# Shaping a minibinder against a Kribbella DUF2218 protein

The target is a DUF2218 domain-containing protein from Kribbella: MPALEAHVETPRADRYRSQLTSHLSHGPGGLQVVSESADELVVDLGTATWTIRSTPDHLILHLEADDPGALEQQSTRVAHRVEQLGRRDSLAVVWAAVG

The starting binder is a 65-residue miniprotein: NILKEFKKLSKEDKEKIKKLLDEGQDYLRELFDELEKKGKFPPKDSPEMQISKAIYNLYNSFFPQ

Backbone model:
């Protein structure tokens, strides 16, 4: 399955994951939190699955989809949402292909 | 639908709304920073987090990219 991964350096990774858990739950735009744990959040985007993990110094974003076009479209959407949330920390999402 | 009404606004008015949403997010960022320093970071169903969620989702609806 096509997948992208980004490692976003921040000392506030747990905080950002917690905010995403709250902000994406029952929100507009067809996003649904599928599961959450102490360090991982899984979000169903309809055409892709977005996994957010946090470590003390990184947000780790994983995005996978069956359709490469959907993967690209959702990668842009996800990057925008993370960068907008973290604009004061200048968060930057740089995708790399995985698998 | 509030997005349909937003789209009818002039470019100038859309930019003013973006500035207000940015200011709200900056305020909430400062609030969250202060609460975190005190060990009181808001849980997901707190008023602070719900307001942050509302502003975030409105921003992304109005300015998707």
């Amino acid at each position: 399955m096509p997948a992208l991964e980004a490692h976003v350096e921040t000392p506030r990774a747990d905080r950002y994951r917690s905010q995403l858990t709250s902000h994406l739950s029952h929100g507009p735009g067809g996003l649904q939190v599928v599961s959450e744990s102490a360090d991982e959040l899984v979000v169903d985007l309809g055409t892709a699955t977005w996994t957010i993990r946090s470590t003390p110094d990184h947000l780790i974003l994983h995005l996978e989809a069956d359709d490469p076009g959907a993967l690209e479209q959702q990668s842009t959407r996800v990057a925008h949402r993370v960068e907008q949330l973290g604009r004061r920390d200048s968060l930057a999402v740089v995708w790399a292909a995985v698998g | 639908n509030i997005l349909k009404e937003f789209k009818k606004l002039s470019k100038e008015d859309k930019e003013k709304i973006k500035k207000l949403l940015d200011e709200g997010q900056d305020y909430l960022r400062e609030l969250f920073d202060e609460l975190e320093k005190k060990g009181k970071f808001p849980p997901k169903d707190s008023p602070e987090m719900q307001i942050s969620k509302a502003i975030y989702n409105l921003y992304n609806s109005f300015f998707p990219q």

The site is mostly helical and rich in arginine. Binder helix 2 faces target R15, Q19, Q84, R87 and R88, while helix 3 lies across target H23, R81, Q84 and L85. All structures and effects here are computed by prediction rather than measured. Each round modifies the current lead, initially the starting binder, and is compared with it.

## Round 1: D26W+S52L

In the D26W+S52L variant, predicted binding is far weaker. Binder D26 in helix 2 forms salt bridges with target R87 and R88, and S52 in helix 3 hydrogen-bonds to target H23. Neither replacement offers that chemistry, but the variant cannot be placed reliably, so their separate effects are unknown.

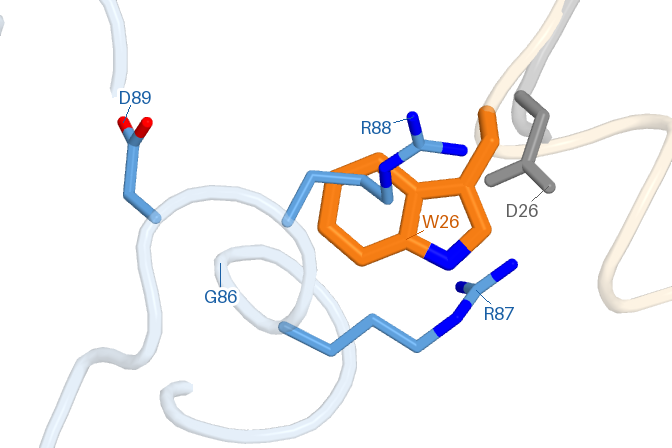
D26W laid onto the earlier design's pose near target R87 and R88, with the old side chain gray, the new one orange and target residues blue. Each close-up shows one of several predicted models, with close polar atoms joined by dashes; the description keeps to bonds found in a majority of the models.

## Round 2: F32T+Q65S

F32T+Q65S produces roughly equivalent predicted binding, and the lead stays. In helix 2, binder F32 rests against target Q19, whereas threonine hydrogen-bonds to target R15, perhaps an even trade. The binder's terminal residue 65 only grazes target H80 either way.

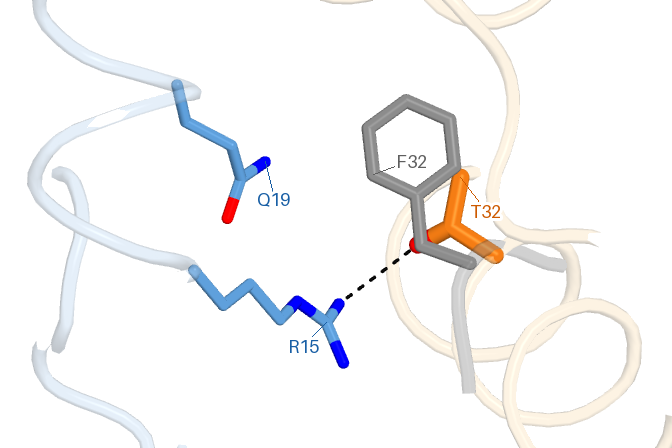
F32T beside target R15 and Q19.

## Round 3: F32W

For F32W, the computed verdict is unfavorable. Tryptophan touches both target R15 and Q19, but binder F41 loses Q19 and binder Y56 loses its hydrogen bond to the target R81 backbone. The larger ring may disturb its neighbors.

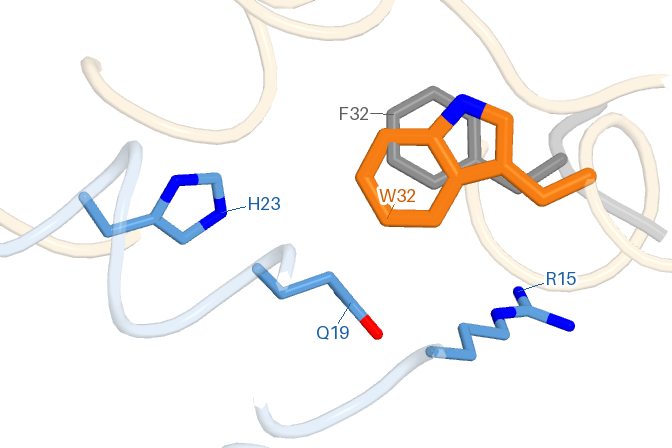
F32W with target R15, Q19 and H23.

## Round 4: Y56F+N60F

Introduce Y56F+N60F and predicted binding improves, making this the current lead. In binder helix 3, F56 gives up tyrosine's hydrogen bond to the target R81 backbone and its Q84 contact, and sits against target H23, R81 and L85. F60 spreads over target H80, R81 and Q84, where asparagine met only R81.

Long polar side chains have nonpolar stems that a ring can cover. That may explain the gain, though neither substitution is isolated.

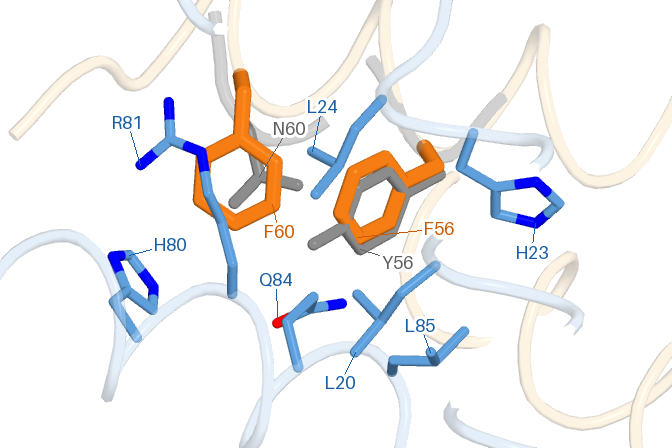
Y56F+N60F among target H23, H80, R81, Q84 and L85.

## Round 5: F63E

Computationally, the binder carrying F63E fares far worse than the current lead, with no trustworthy docking arrangement. F63, in the binder's tail, only brushes target H80, so its interface contacts do not explain the loss. It might help support the binder's own fold.

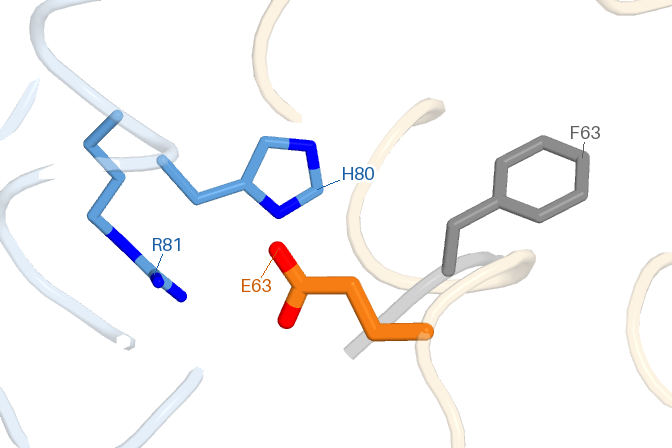
F63E laid onto the earlier design's pose near target H80 and R81.

## Round 6: F56D+N57W

The F56D+N57W variant is expected to bind much worse, and its placement is uncertain. Aspartate replaces the binder ring lying against target H23, R81 and L85, and burying a charge there would be costly. Tryptophan replaces an asparagine that hydrogen-bonds to the target H23 backbone beside P28. Either could be responsible.

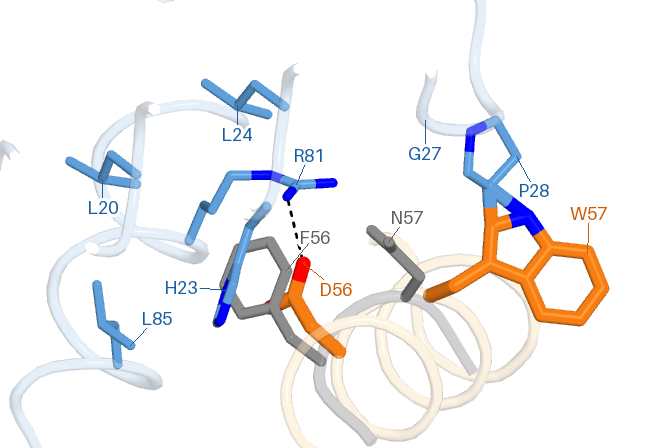
F56D+N57W near target H23, P28, R81 and L85.

## Round 7: Q25F+F60H

With Q25F+F60H, the modelled association is far weaker. In helix 2, binder F25 still touches target Q84 but cannot make glutamine's hydrogen bond to it. Binder H60 keeps target H80 and R81 while losing Q84. Both changes reduce the hold on Q84, a plausible cause.

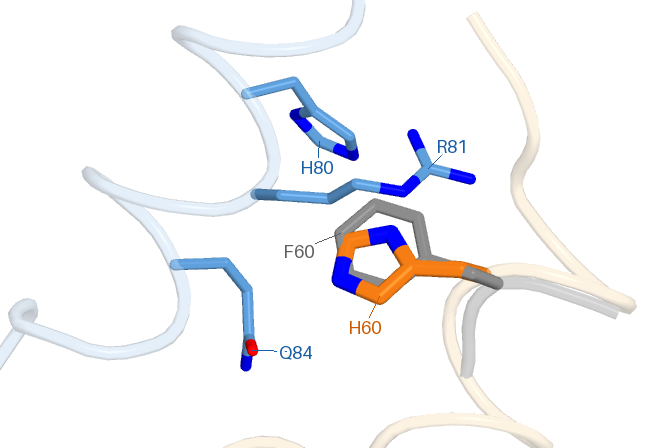
F60H with target H80, R81 and Q84.

## Round 8: Q25N+Q65N

Q25N+Q65N produces tighter predicted binding and becomes the current lead. Binder N25 hydrogen-bonds to the backbone of target Q84, where glutamine engaged the side chain. Binder N65 makes a backbone hydrogen bond with target H80, replacing glancing contacts. Binder Y59 loses its bond to Q84, but the shorter amides together appear to fit better.

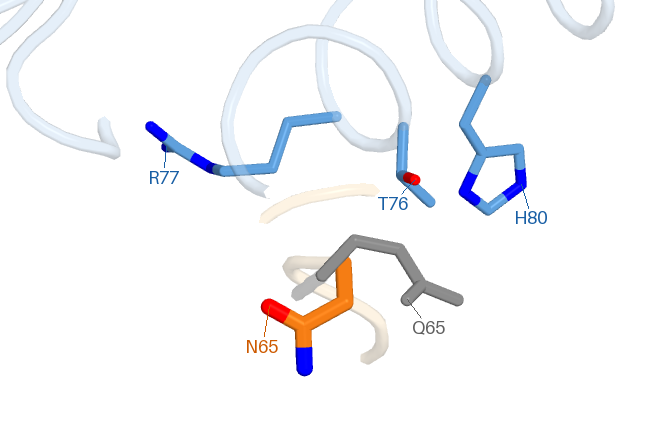
Q65N beside target T76, R77 and H80.

## Round 9: K53Y+F60Y

The computed effect of K53Y+F60Y is strongly unfavorable, and no dependable complex emerges. Binder K53 in helix 3 lies along target S22 and H23 and donates hydrogen bonds to the backbone at target S22 and S25. A rigid tyrosine is unlikely to reproduce this. The added hydroxyl at binder position 60 might also fit poorly against target H80, R81 and Q84.

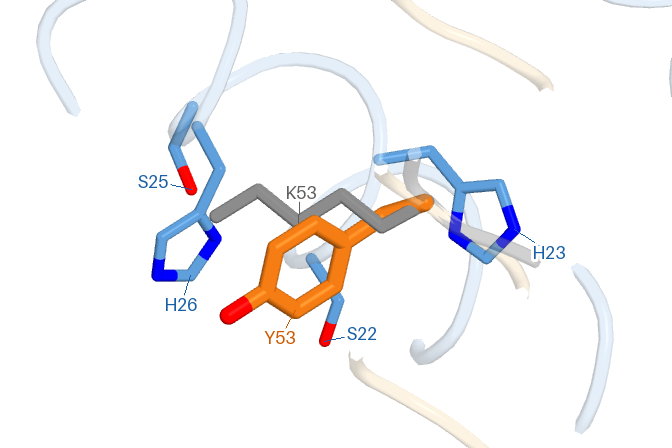
K53Y near target S22, H23 and S25.

## Round 10: R29H

R29H brings an improvement in predicted binding and is carried forward. In helix 2, binder R29 has a salt bridge with target D89 and a hydrogen bond to target Y16, but sits close to the positive target R12 and R15.

Histidine gives up those bonds, hydrogen-bonds with R15, including through backbone, and nestles against target Y16 and R88. Relief from repulsion, together with the new contacts, probably outweighs the lost salt bridge.

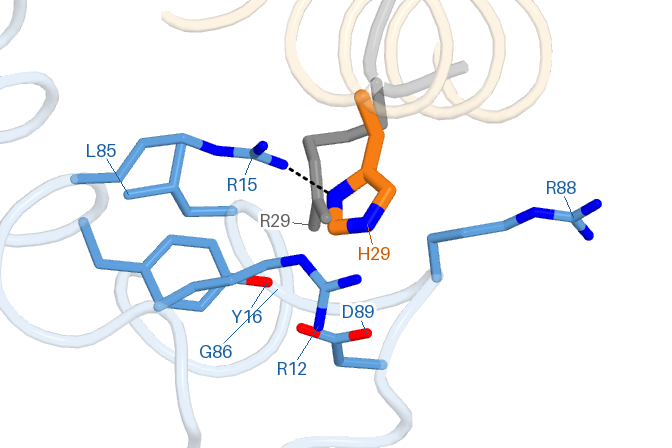
R29H among target R12, R15, Y16, R88 and D89.

## Round 11: D33R+F63L

In the model, D33R+F63L compares very poorly with the current lead and finds no convincing position. Binder D33 in helix 2 pairs with target R12 and R15, so arginine would turn attraction into repulsion. F63L also removes the tail ring near target H80, which prevents blaming the charge reversal alone.

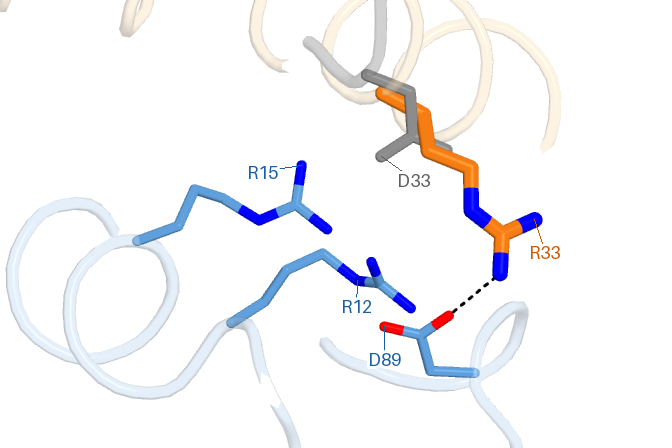
D33R near target R12, R15 and D89.

## Round 12: D22W+N65L

The D22W+N65L variant is predicted to bind far worse. In helix 2, binder W22 keeps a hydrogen bond to target Q84 and contact with target R87, but loses the salt bridge. Binder L65 leans on target T76 and H80 without the backbone hydrogen bond, and binder Y59 loses H80 too. The added nonpolar surface does not seem to compensate.

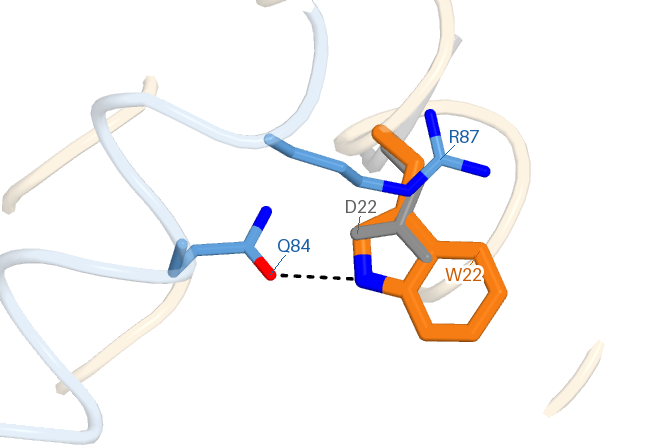
D22W with target Q84 and R87.

## Round 13: N25S+H29R

In the N25S+H29R variant, the computed interaction is much weaker. Binder S25, apparently too short, loses the target Q84 backbone and finds no steady partner. Binder R29 regains target D89 but again crowds target R12 and R15. Round 10 suggests the arginine accounts for some of the decline.

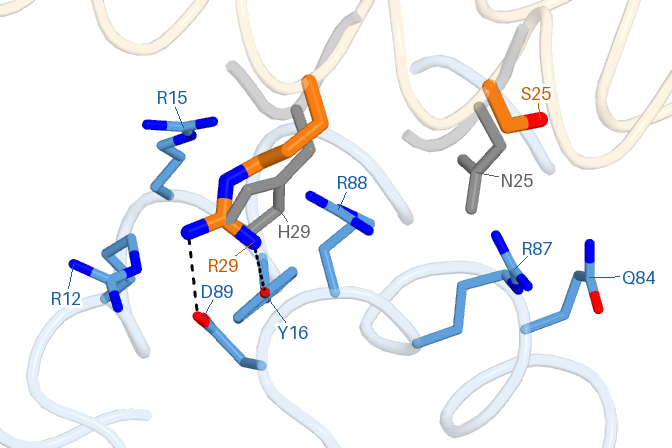
N25S+H29R near target R12, R15, Q84 and D89.

## Round 14: F56L

F56L produces far looser predicted binding. Leucine still touches target H23 and L85 but no longer R81. Binder M49 and S52 also lose H23, and binder N25 shifts its backbone partner from target Q84 to L85. Hydrophobicity alone seems insufficient: the broad ring may set how the whole binder sits.

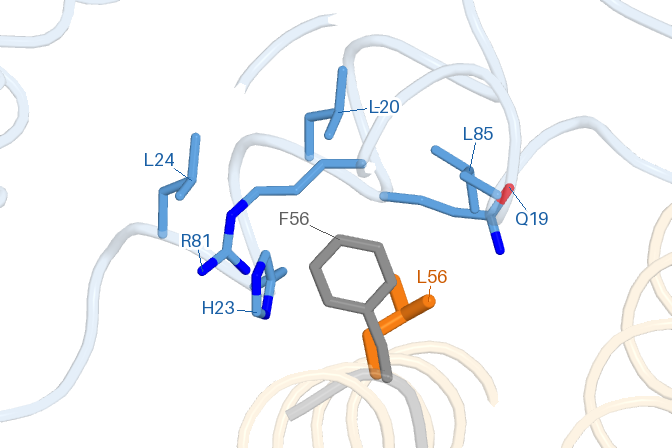
F56L among target H23, R81 and L85.

## Round 15: D22Q

For D22Q, the predicted effect is neutral, and the lead keeps D22. Glutamine stays against target R87 while dropping the salt bridge and the hydrogen bond to target Q84. Those interactions look dispensable, so the lost salt bridge alone is unlikely to explain round 12.

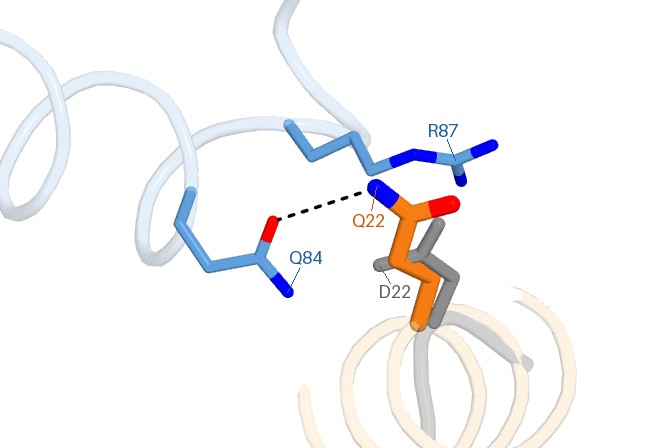
D22Q beside target Q84 and R87.

## Round 16: D22N+F56Q

Introduce D22N+F56Q and predicted binding declines steeply. Binder N22 retains target Q84 and R87, minus the salt bridge. Binder Q56, like leucine, touches target H23 and L85 but misses R81, and binder N25 again leaves the Q84 backbone. Given rounds 14 and 15, losing the ring is the likelier cause.

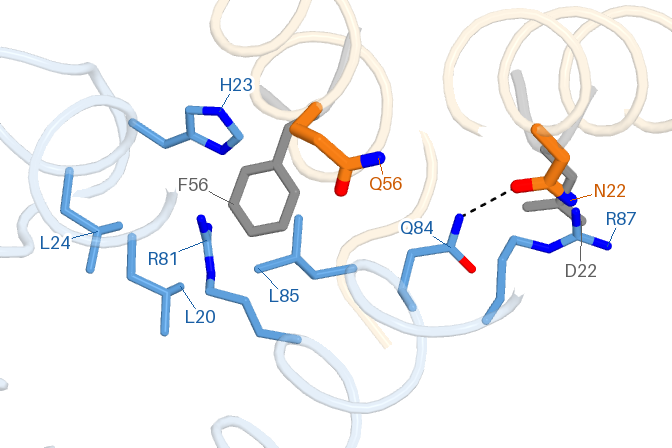
D22N+F56Q with target H23, R81, Q84, L85 and R87.

## Round 17: N57S

Computationally, the binder carrying N57S binds less well than the current lead. Serine keeps contact with target P28 but loses the hydrogen bond to the target H23 backbone. Asparagine's longer reach probably secures helix 3 here.

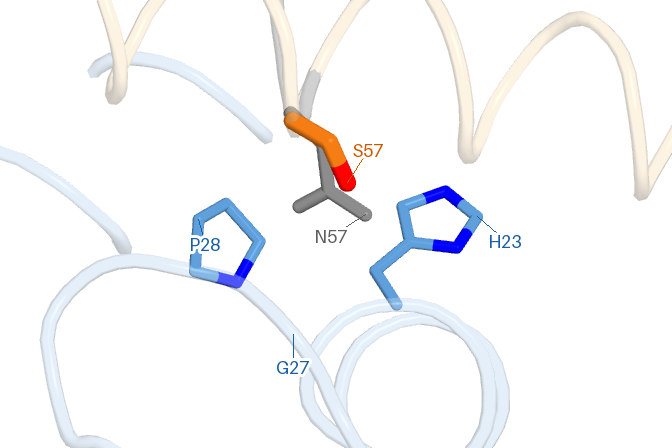
N57S near target H23, G27 and P28.

## Round 18: M49F+F56L

The M49F+F56L variant is expected to bind far worse. In helix 3, binder M49 spans target Q19, S22 and H23, whereas phenylalanine meets target S18 and Q19. Binder L56 again misses target R81. F56L alone already causes a large predicted loss, so we learn only that M49F does not rescue it.

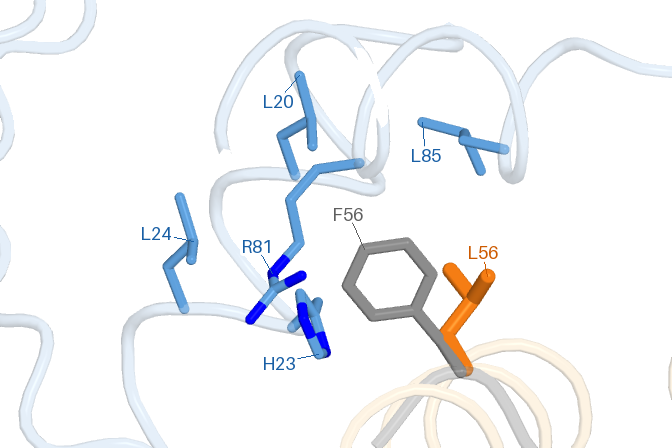
F56L with target H23, R81 and L85.

## Round 19: N25Y+N65Q

With N25Y+N65Q, predicted binding is much weaker. Binder Y25 rests against target Q84 without asparagine's hydrogen bond to its backbone, while binder Q65 preserves the backbone bond with target H80. That points to position 25, although this pair does not isolate it.

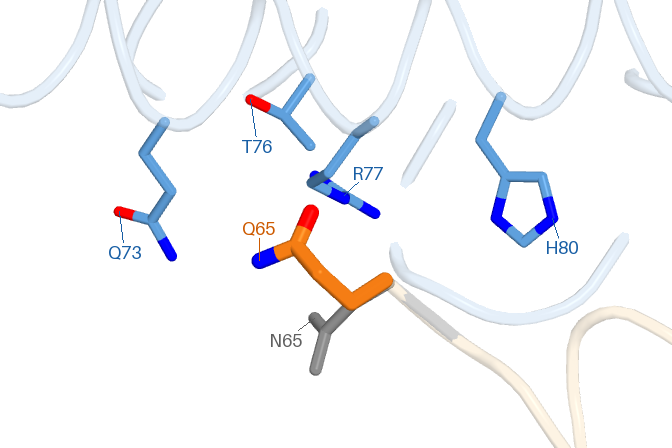
N65Q beside target T76, R77 and H80.

## The resulting design

The best design is the lead from round 10, carrying Q25N+R29H+Y56F+N60F+Q65N. Its predicted binding is far better than that of the starting binder, and its interface is modelled with confidence.

Its sequence is: NILKEFKKLSKEDKEKIKKLLDEGNDYLHELFDELEKKGKFPPKDSPEMQISKAIFNLYFSFFPN

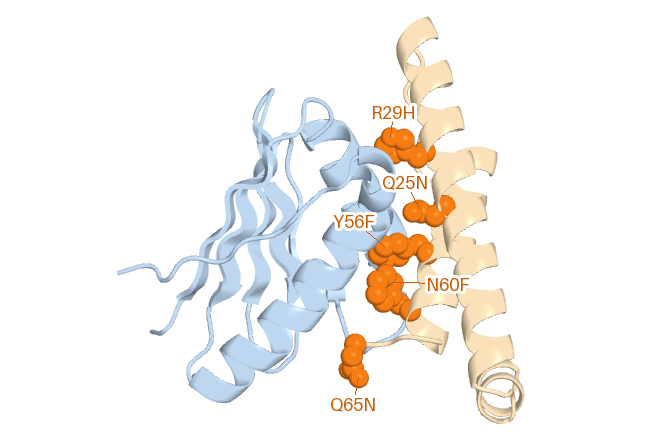
The whole final complex, with the target pale blue, the binder pale orange and side chains that differ from the start as orange spheres.

## What this target wants

The predictions favor phenylalanine at binder position 56, against target H23, R81 and L85. Leucine there is very costly, as are the pairs that introduce aspartate or glutamine. Phenylalanine is also favored at 60, across target H80, R81 and Q84, though it is only tested in combinations.

Around these rings, the models prefer well-placed hydrogen bonds: binder N57 to the target H23 backbone and, on paired evidence, N25 to the target Q84 backbone and N65 to target H80. Binder M49, S52 and K53 hold the region around target H23 and are best retained, although none is varied alone.

Facing the target's arginines, the predictions favor histidine at binder 29 and an acidic helix 2, with D26 and E30 toward target R87 and R88, and D33 and E36 toward target R12 and R15. Binder 22 tolerates glutamine. The changes to avoid are positive charge near target R12 and R15, tryptophan at binder 32 and, more tentatively, bulky rings in place of hydrogen-bonding side chains or removal of the binder's F63.